A tyrosine is the only aromatic residue at the site considered here, a patch of helices and loops on the DUF488 domain-containing protein of Thermoactinomyces. The binder is a nanobody, and its starting design has no confidently placed pose on this target. Every structure and binding effect described here is computed, and none has been measured.

The target sequence is: MYTSNFANVQKIIEAGLRPVAISIGLPKMYKGEHEFRLAPTWAMLKMPREEYDRLFLKKLASLDPVQLYQSLGEDAVLLCFEKHNDWCHRRLVAEWFESELGIVVPEFGFDRSETLPYCQCGTKKKDDDSDIQGSLF

The starting nanobody is: QVQLVESGGGLVQPGRSLRLSCAASGYTVSKYADAWYRQAPGKQRELVASIFAKGITYYADSVKGRFTISRDNGKNTVYLQMNSLKPEDTAVYYCNVGGNRYWGQGTQVTVSS

Predicted starting complex, target first:
């Protein structure tokens, strides 16, 4: 299991892996799988990062990590819009799987050591537009 | 410096049993998820069984009720007990340990009459 962004969808497919969107919005050309249970809500998108993180962690705590991992599969690549080490909930989801299951969830194309802890990633999320890269988190 | 020693593969008749072992050094088995994968000729590698850090197990539908994953913390070893072997189980079996970080070199299992 990996994390990535929508810019890498073709490379992910060429590697024999499965792109799975976990953003609330999707790029117009994206036709792949979507795991809505791992997406933020519309209300969360308007919150400061501290409140966003608290609510997203509470959402994850209500989910079954084993069931989700089995459903997604080991070949799943969880996608959002943000660049590597920018602030994105995909890293929070990855760290949740790592702590609950004892697996390692790297960013696609990077060694796990090259990925910052979620608390050290990027800048605070900006307000979104409806569906475009850099406008959704 | 993680080292993995896989053993217990071989040629067996259908309906027989094998036990695969993956002995680890430089890493503590009980702290992470460990798994067994297999790859048949011309096919993609598939997950056979997992044991997660909290002790929860998972099995592929093709092996449920026949295969058992376990670990012995005292021996730092992960096992795959394979009962009622079928020709379709013929593959190279790989241990994958330390939360999918470390791979064994593989052991051949051949099920043939």
């Amino acid at each position: 299991m990996y994390t990535s962004n929508f810019a890498n969808v073709q490379k992910i497919i060429e590697a024999g892996l499965r792109p799975v969107a976990i953003s609330i919005g999707l790029p117009k050309m994206y036709k792949g799988e979507h795991e809505f249970r791992l997406a933020p809500t519309w209300a969360m998108l308007k919150m400061p990062r501290e409140e966003y993180d608290r609510l997203f962690l509470k959402k994850l705590a209500s989910l079954d990590p084993v069931q989700l991992y089995q459903s997604l599969g080991e070949d799943a690549v969880l996608l959002c819009f943000e660049k590597h080490n920018d602030w994105c909930h995909r890293r929070l989801v990855a760290e949740w799987f790592e702590s609950e299951l004892g697996i390692v969830v790297p960013e696609f194309g990077f060694d796990r050591s090259e990925t910052l802890p979620y608390c050290q990633c990027g800048t605070k999320k900006k307000d979104d537009d409806s569906d475009i890269q850099g406008s959704l988190f | 410096q993680v080292q993995l020693v896989e053993s217990g593969g071989g040629l067996v008749q259908p309906g027989r049993s094998l036990r695969l072992s993956c002995a680890a050094s430089g890493y503590t088995v009980s702290k992470y998820a460990d798994a067994w994968y297999r790859q048949a000729p011309g096919k993609q590698r598939e997950l056979v069984a997992s044991i997660f850090a909290k002790g929860i197990t998972y099995y592929a539908d093709s092996v449920k009720g026949r295969f058992t994953i376990s670990r012995d913390n005292g021996k730092n070893t992960v096992y795959l007990q394979m009962n009622s072997l079928k020709p379709e189980d013929t593959a190279v079996y790989y241990c994958n340990v330390g939360g999918n970080r470390y791979w064994g070199q593989g052991t051949q299992v051949t099920v043939s009459s």

Residues are numbered sequentially along each chain, without an antibody numbering scheme. Substitutions are always in the binder, and each variant is built from the best design so far and compared with it.

The first variant puts leucine in place of Gly99 and arginine in place of Asn100, both in CDR3. Neither original residue has contacts that can be assigned. In the prediction, this mutant looks like a step backward. It too lacks a reliable pose, so no contact explains the decline, and both substitutions are dropped.

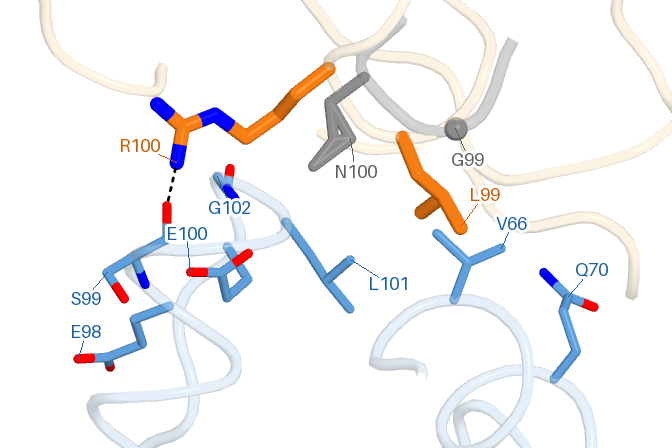
Leu99 and Arg100 near the target's Val66, Gln70 and Glu98 to Gly102, with the two designs superimposed, old side chains gray, new ones orange and target residues blue. In every panel, a dashed line is a polar contact in that particular model; the text goes by what most predictions agree on, which may be fewer bonds.

In CDR2, glutamate goes in place of Ala53 and asparagine in place of Tyr58, again with no known contacts to lose. For this variant, the predicted strength of binding shrinks. The pose remains uncertain and neither substitution can be singled out, so the starting design stands.

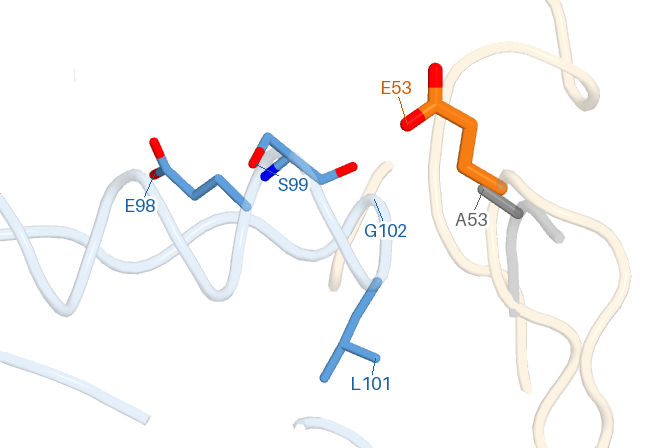
Glutamate in place of Ala53, near the target's Glu98, Ser99, Leu101 and Gly102.

Tyrosine in place of Phe52 adds a hydroxyl to a CDR2 ring that has no defined partner. The calculation suggests better binding to the target. A confident pose emerges, with Tyr52 lying against the target's Val66 and Leu101 and hydrogen bonding to its Gln70. The ring covers nonpolar surface, and the new bond may help settle the pose at this stage. Tyr52 is carried forward.

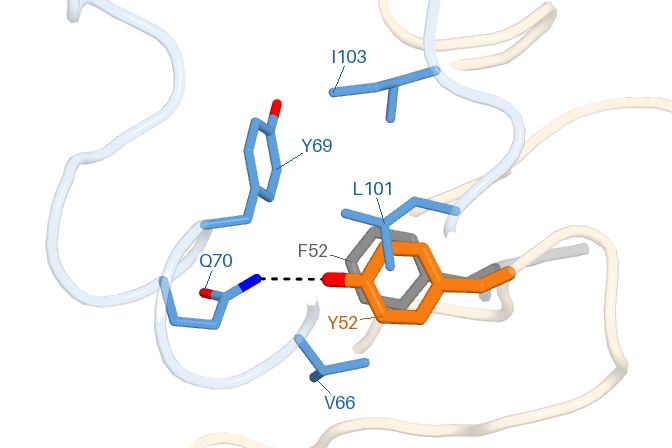
Tyrosine in place of Phe52, among the target's Val66, Tyr69, Gln70, Leu101 and Ile103.

Glutamine in place of Tyr52 exchanges the ring that touches the target's Val66, Leu101 and Gln70 for a flexible amide. The modelled mutant looks like a large step backward, and its pose is no longer dependable. Glutamine can form hydrogen bonds but probably cannot replace a broad nonpolar face. Tyrosine stays.

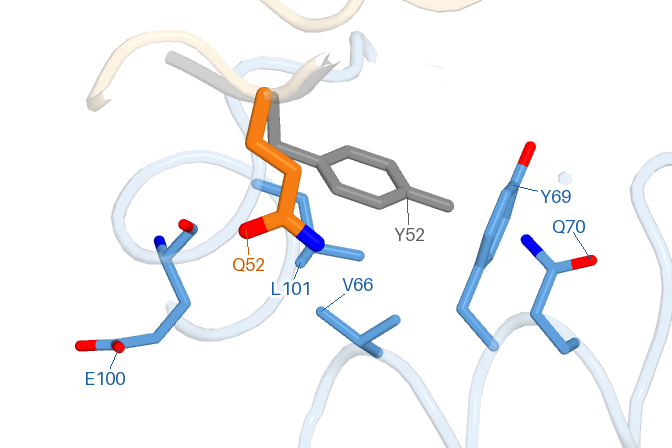
Glutamine in place of Tyr52, superimposed on the earlier design near the target's Val66, Tyr69, Gln70 and Leu101.

Next door, isoleucine goes in place of Ala53, whose backbone hydrogen bonds to that of the target's Leu101. The predicted strength of binding grows. Ile53 preserves the bond and adds packing against the target's Glu100, Leu101 and Gly102, where a helix gives way to a loop. The branched side chain seems to fill space that alanine leaves empty, and it is retained.

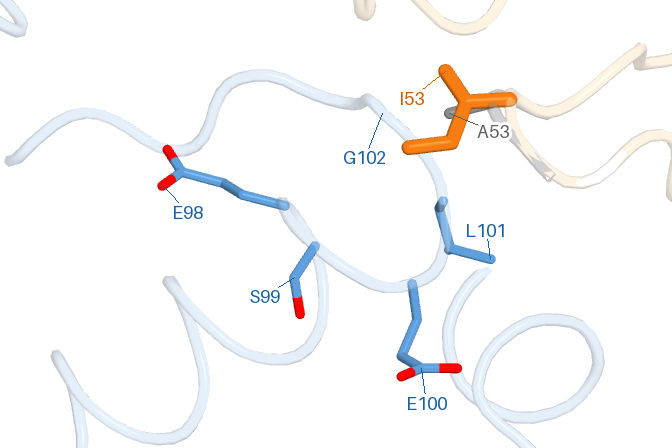
Isoleucine in place of Ala53, beside the target's Glu98 to Gly102.

Farther along CDR2, lysine goes in place of Ile56, which rests on the target's Val66, and tryptophan in place of Thr57, which has no lasting contact. The calculation suggests much better binding. Lys56 lies along the target's Pro65 and Val66 and forms a salt bridge with its Glu100, whereas Trp57 only grazes Val66. The binder's Lys54 gains a hydrogen bond to the backbone of the target's Ser99, and Tyr52 loses its bond to the target's Gln70. Lysine plausibly suits this spot by offering both a nonpolar stem and a positive tip, but this variant cannot divide the credit between the substitutions. Both enter the best design so far.

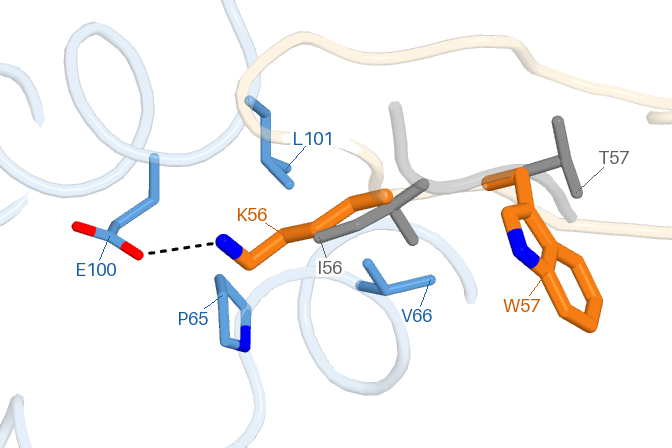
Lysine in place of Ile56 and tryptophan in place of Thr57, near the target's Pro65, Val66, Glu100 and Leu101.

Arginine in place of Tyr52 replaces a ring that now packs against the target's Val66, Tyr69 and Leu101. This mutant is predicted to be a major setback, and it cannot be placed with confidence. A charged, flexible side chain is probably a poor match for this largely nonpolar patch. It is discarded.

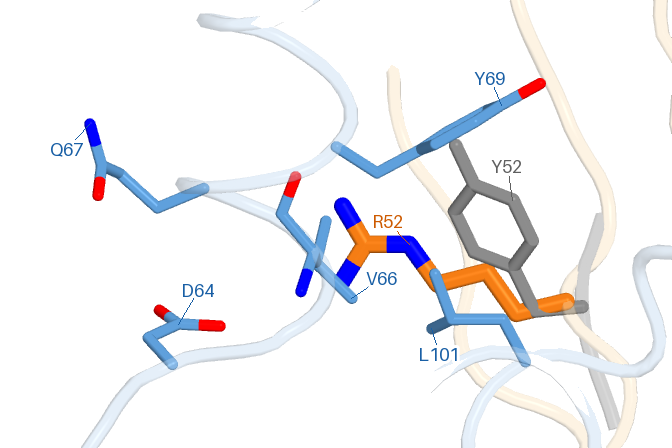
Arginine in place of Tyr52, superimposed on the earlier design near the target's Val66, Tyr69 and Leu101.

Phenylalanine in place of Tyr52 removes only the hydroxyl from that same ring. For this variant, the predicted strength of binding persists at about the same level. Phe52 touches the same target residues, Val66, Tyr69 and Leu101. The hydroxyl that helped earlier appears dispensable now that the rest of CDR2 makes more contacts, while the ring still matters. With no clear gain, Tyr52 remains.

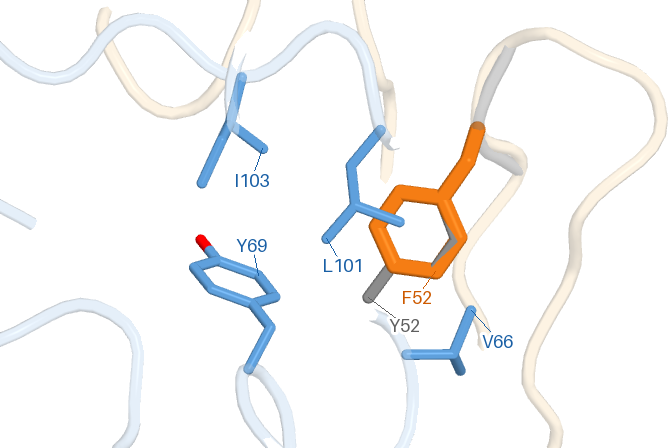
Phenylalanine in place of Tyr52, among the target's Val66, Tyr69, Leu101 and Ile103.

In CDR3, arginine goes in place of Asn100, this time alone. The asparagine hydrogen bonds to the backbone of the target's Glu74. The calculation suggests poorer binding. Arg100 instead packs against and hydrogen bonds to the target's Tyr69. Some contacts appear elsewhere, including a hydrogen bond from the binder's Tyr37 to the target's Glu74, but the binder's Tyr58 and Trp103 lose their packing on the target's Val66 and Glu74, respectively. The longer side chain may shift the whole interface, and it is not kept.

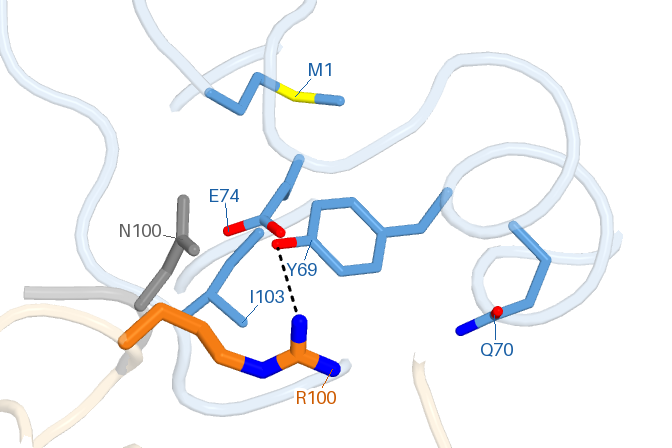
Arginine in place of Asn100, near the target's Met1, Tyr69, Gln70, Glu74 and Ile103.

Tyrosine in place of Asn100 puts a ring where the amide meets the backbone of the target's Glu74. The modelled mutant looks like a large step backward. Tyr100 packs against the target's Tyr69 and Ile103, but the bond to Glu74 is gone. The binder's Tyr58 and Trp103 lose the same contacts as before, and its Tyr52 leaves the target's Tyr69. The new ring may be displacing the existing one, so asparagine stays.

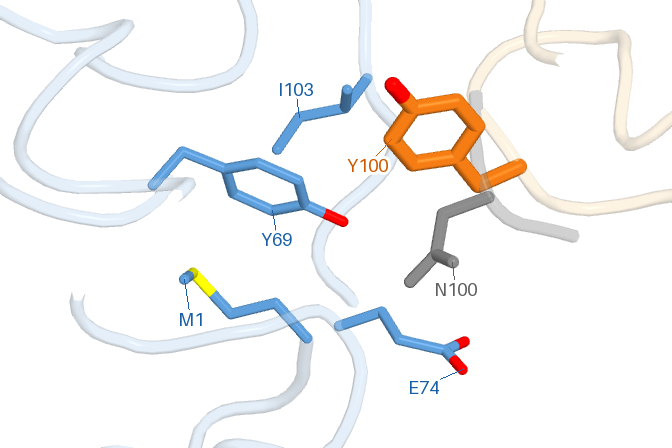
Tyrosine in place of Asn100, near the target's Met1, Tyr69, Glu74 and Ile103.

Leucine in place of Ile53 moves the branch point of a side chain that touches the target's Glu100, Leu101 and Gly102. The predicted strength of binding falls. Leu53 keeps the backbone bond and most of the packing but misses the target's Glu100. The binder's Lys54 now packs on that glutamate while losing its bond to the target's Ser99, and Tyr58 slips off the target's Val66. Because the two isomers are equal in size, shape is the likely explanation. Ile53 is kept.

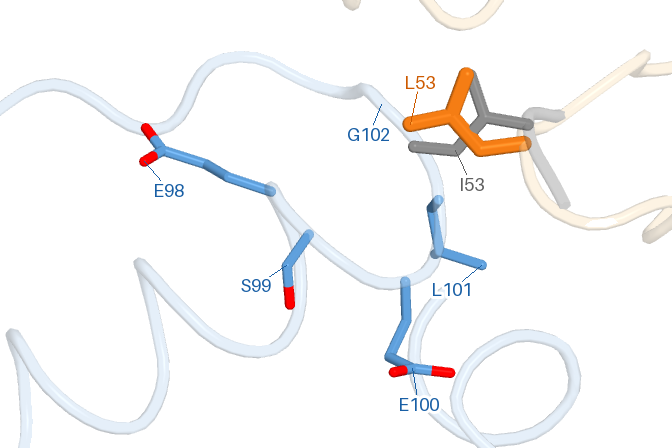
Leucine in place of Ile53, beside the target's Glu98 to Gly102.

Histidine in place of Asn100 brings a smaller, polar ring to the position that bonds to the backbone of the target's Glu74. The calculation suggests weaker binding. His100 hydrogen bonds to the target's Tyr69 and packs against Tyr69 and Ile103, while the binder's Tyr58 and Trp103 again lose contacts. Arginine, tyrosine and histidine all trade Glu74 for Tyr69, which implies that the compact amide fits this position better. Asn100 remains.

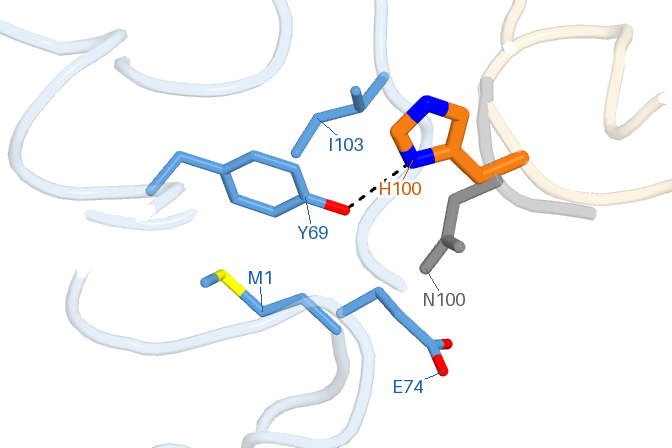
Histidine in place of Asn100, near the target's Met1, Tyr69, Glu74 and Ile103.

Serine in place of Gly99 adds a small side chain where CDR3 makes a backbone-to-backbone hydrogen bond with the target's Val104. In the prediction, this mutant loses ground. Ser99 touches the target's Ile103 and Val104 and bonds to the Val104 backbone, and the binder's Tyr37 and Tyr52 gain hydrogen bonds. However, the binder's Ala33 loses the target's Ile103, Arg101 loses Val104, and Arg45 loses its salt bridge with Glu74. Glycine, which is retained, probably allows a close approach that even serine disturbs.

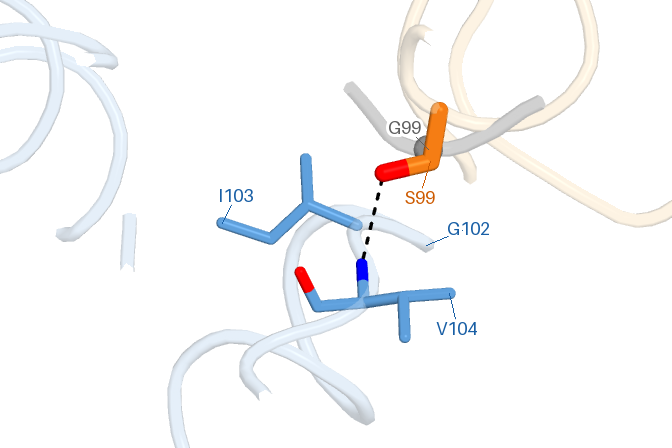
Serine in place of Gly99, beside the target's Gly102, Ile103 and Val104.

Lysine in place of Arg101 conserves the charge of a CDR3 residue that leans on the target's Val104. The computed strength of binding shrinks. Lys101 still touches Val104. The binder's Trp103 loses its packing on the target's Glu74, while Lys54 gains packing on the target's Glu100. These small shifts do not clearly explain the result. Arginine stays.

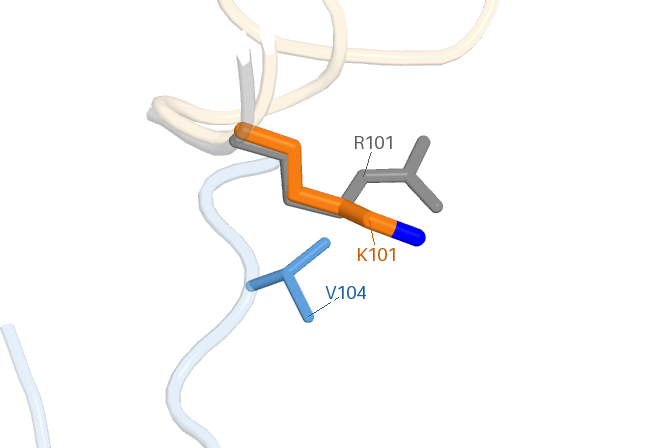
Lysine in place of Arg101, beside the target's Val104.

Serine goes in place of Tyr32 in CDR1, and asparagine in place of Gly99. Both original residues meet the target's Val104, the tyrosine by packing and the glycine through its backbone. The calculation suggests far poorer binding, with no trustworthy pose. Removing a ring and crowding a close backbone contact could each do harm, but their effects cannot be separated here. Neither substitution is adopted.

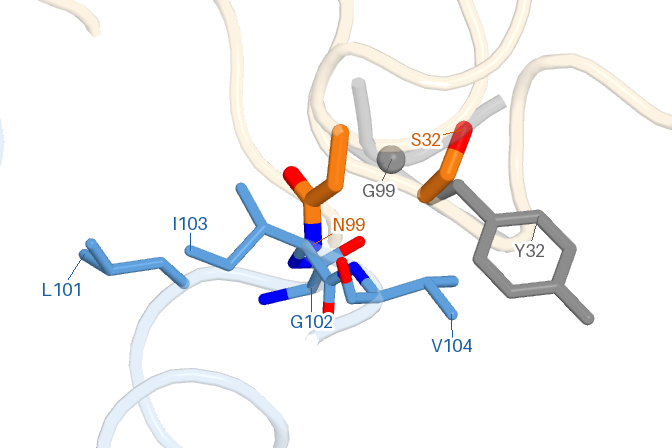
Serine in place of Tyr32 and asparagine in place of Gly99, superimposed on the earlier design near the target's Leu101 to Val104.

Asparagine in place of Lys56 shortens and neutralizes the side chain that spans the target's Pro65 and Val66 and pairs with its Glu100. The modelled mutant looks like a step backward. Asn56 touches only Val66, and the binder's Ile53, Lys54 and Tyr58 each lose a contact, although Lys54 gains another. With Trp57 unchanged, this comparison shows that lysine contributes in its own right, probably through both reach and charge. Lys56 is kept.

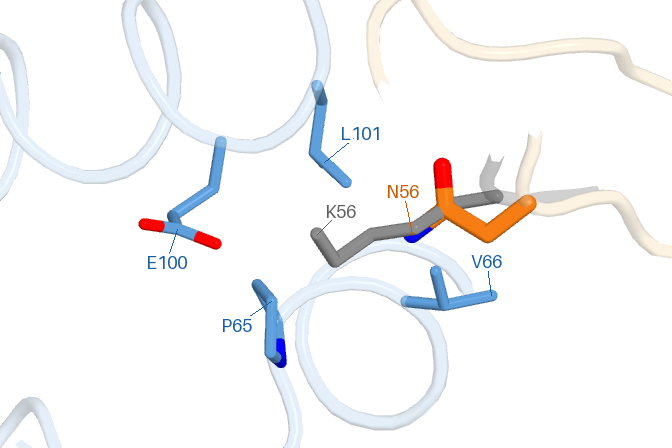
Asparagine in place of Lys56, near the target's Pro65, Val66, Glu100 and Leu101.

Glutamine goes in place of Tyr32, which packs on the target's Val104, and asparagine in place of Lys54, which bonds to the backbone of the target's Ser99 and forms a salt bridge with its Glu100. The predicted strength of binding drops sharply. Gln32 merely brushes the target's Gly102 and Val104, and Asn54 scarcely reaches Ser99 and Glu100. Lost packing and lost charge pairing may both contribute, in unknown shares. The pair is set aside.

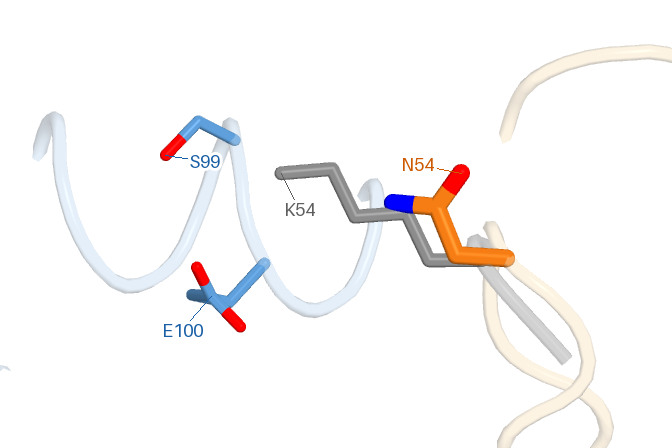
Asparagine in place of Lys54, near the target's Ser99 and Glu100.

Arginine in place of Lys56 offers a different positive group at the position touching the target's Pro65, Val66 and Glu100. The calculation suggests essentially unchanged binding. Arg56 preserves the packing and the salt bridge, and also packs against Glu100 and hydrogen bonds to its backbone. The extra contacts bring no clear advantage, so either long, positive side chain seems to serve. Lysine stays.

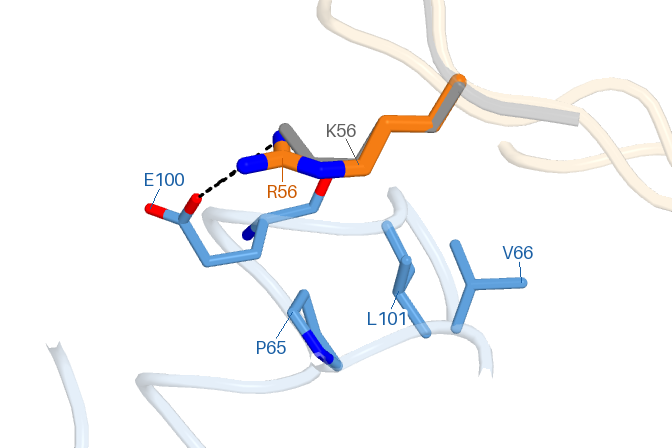
Arginine in place of Lys56, near the target's Pro65, Val66, Glu100 and Leu101.

The best design overall carries four substitutions, all in CDR2: tyrosine in place of Phe52, isoleucine in place of Ala53, lysine in place of Ile56 and tryptophan in place of Thr57. It has a confidently modelled interface and is predicted to bind far better than the starting design.

Its sequence is: QVQLVESGGGLVQPGRSLRLSCAASGYTVSKYADAWYRQAPGKQRELVASIYIKGKWYYADSVKGRFTISRDNGKNTVYLQMNSLKPEDTAVYYCNVGGNRYWGQGTQVTVSS

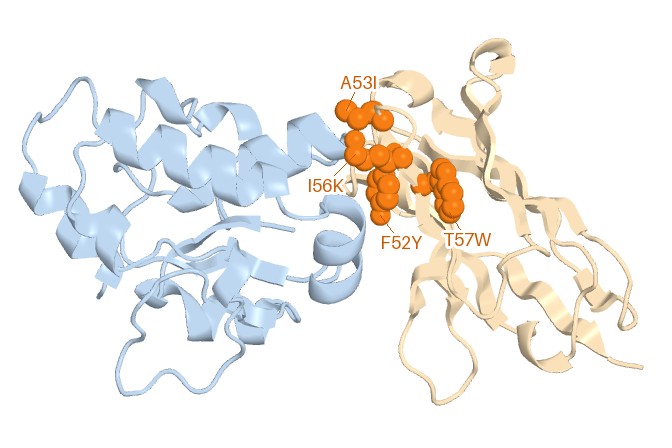
The whole final complex, with the target pale blue, the binder pale orange and the side chains that differ from the start shown as orange spheres.

Against this target, the predictions favor a CDR2 that combines nonpolar packing with positive charge. Binder position 52 needs an aromatic ring over the target's Val66, Tyr69 and Leu101, and glutamine and arginine are poor replacements. At position 53, isoleucine fits the end of the helix better than alanine or leucine. Position 56 takes lysine or arginine to reach the target's Glu100. The binder's Lys54 pairs with that same glutamate, although its contribution, like that of Trp57, is never isolated.

Along the target's Gly102 to Val104 loop, the predictions favor preserving the backbone bonds of the binder's Ala33 and Gly99, with Tyr32 and Arg101 resting on Val104. The binder's Asn100 is best left bonded to the backbone of the target's Glu74, a residue also met by the framework's Tyr37, Arg45 and Trp103. The changes to avoid are adding a side chain at binder position 99, adding bulk at 100, swapping arginine for lysine at 101, and replacing the rings and long positive side chains of the interface with short polar ones.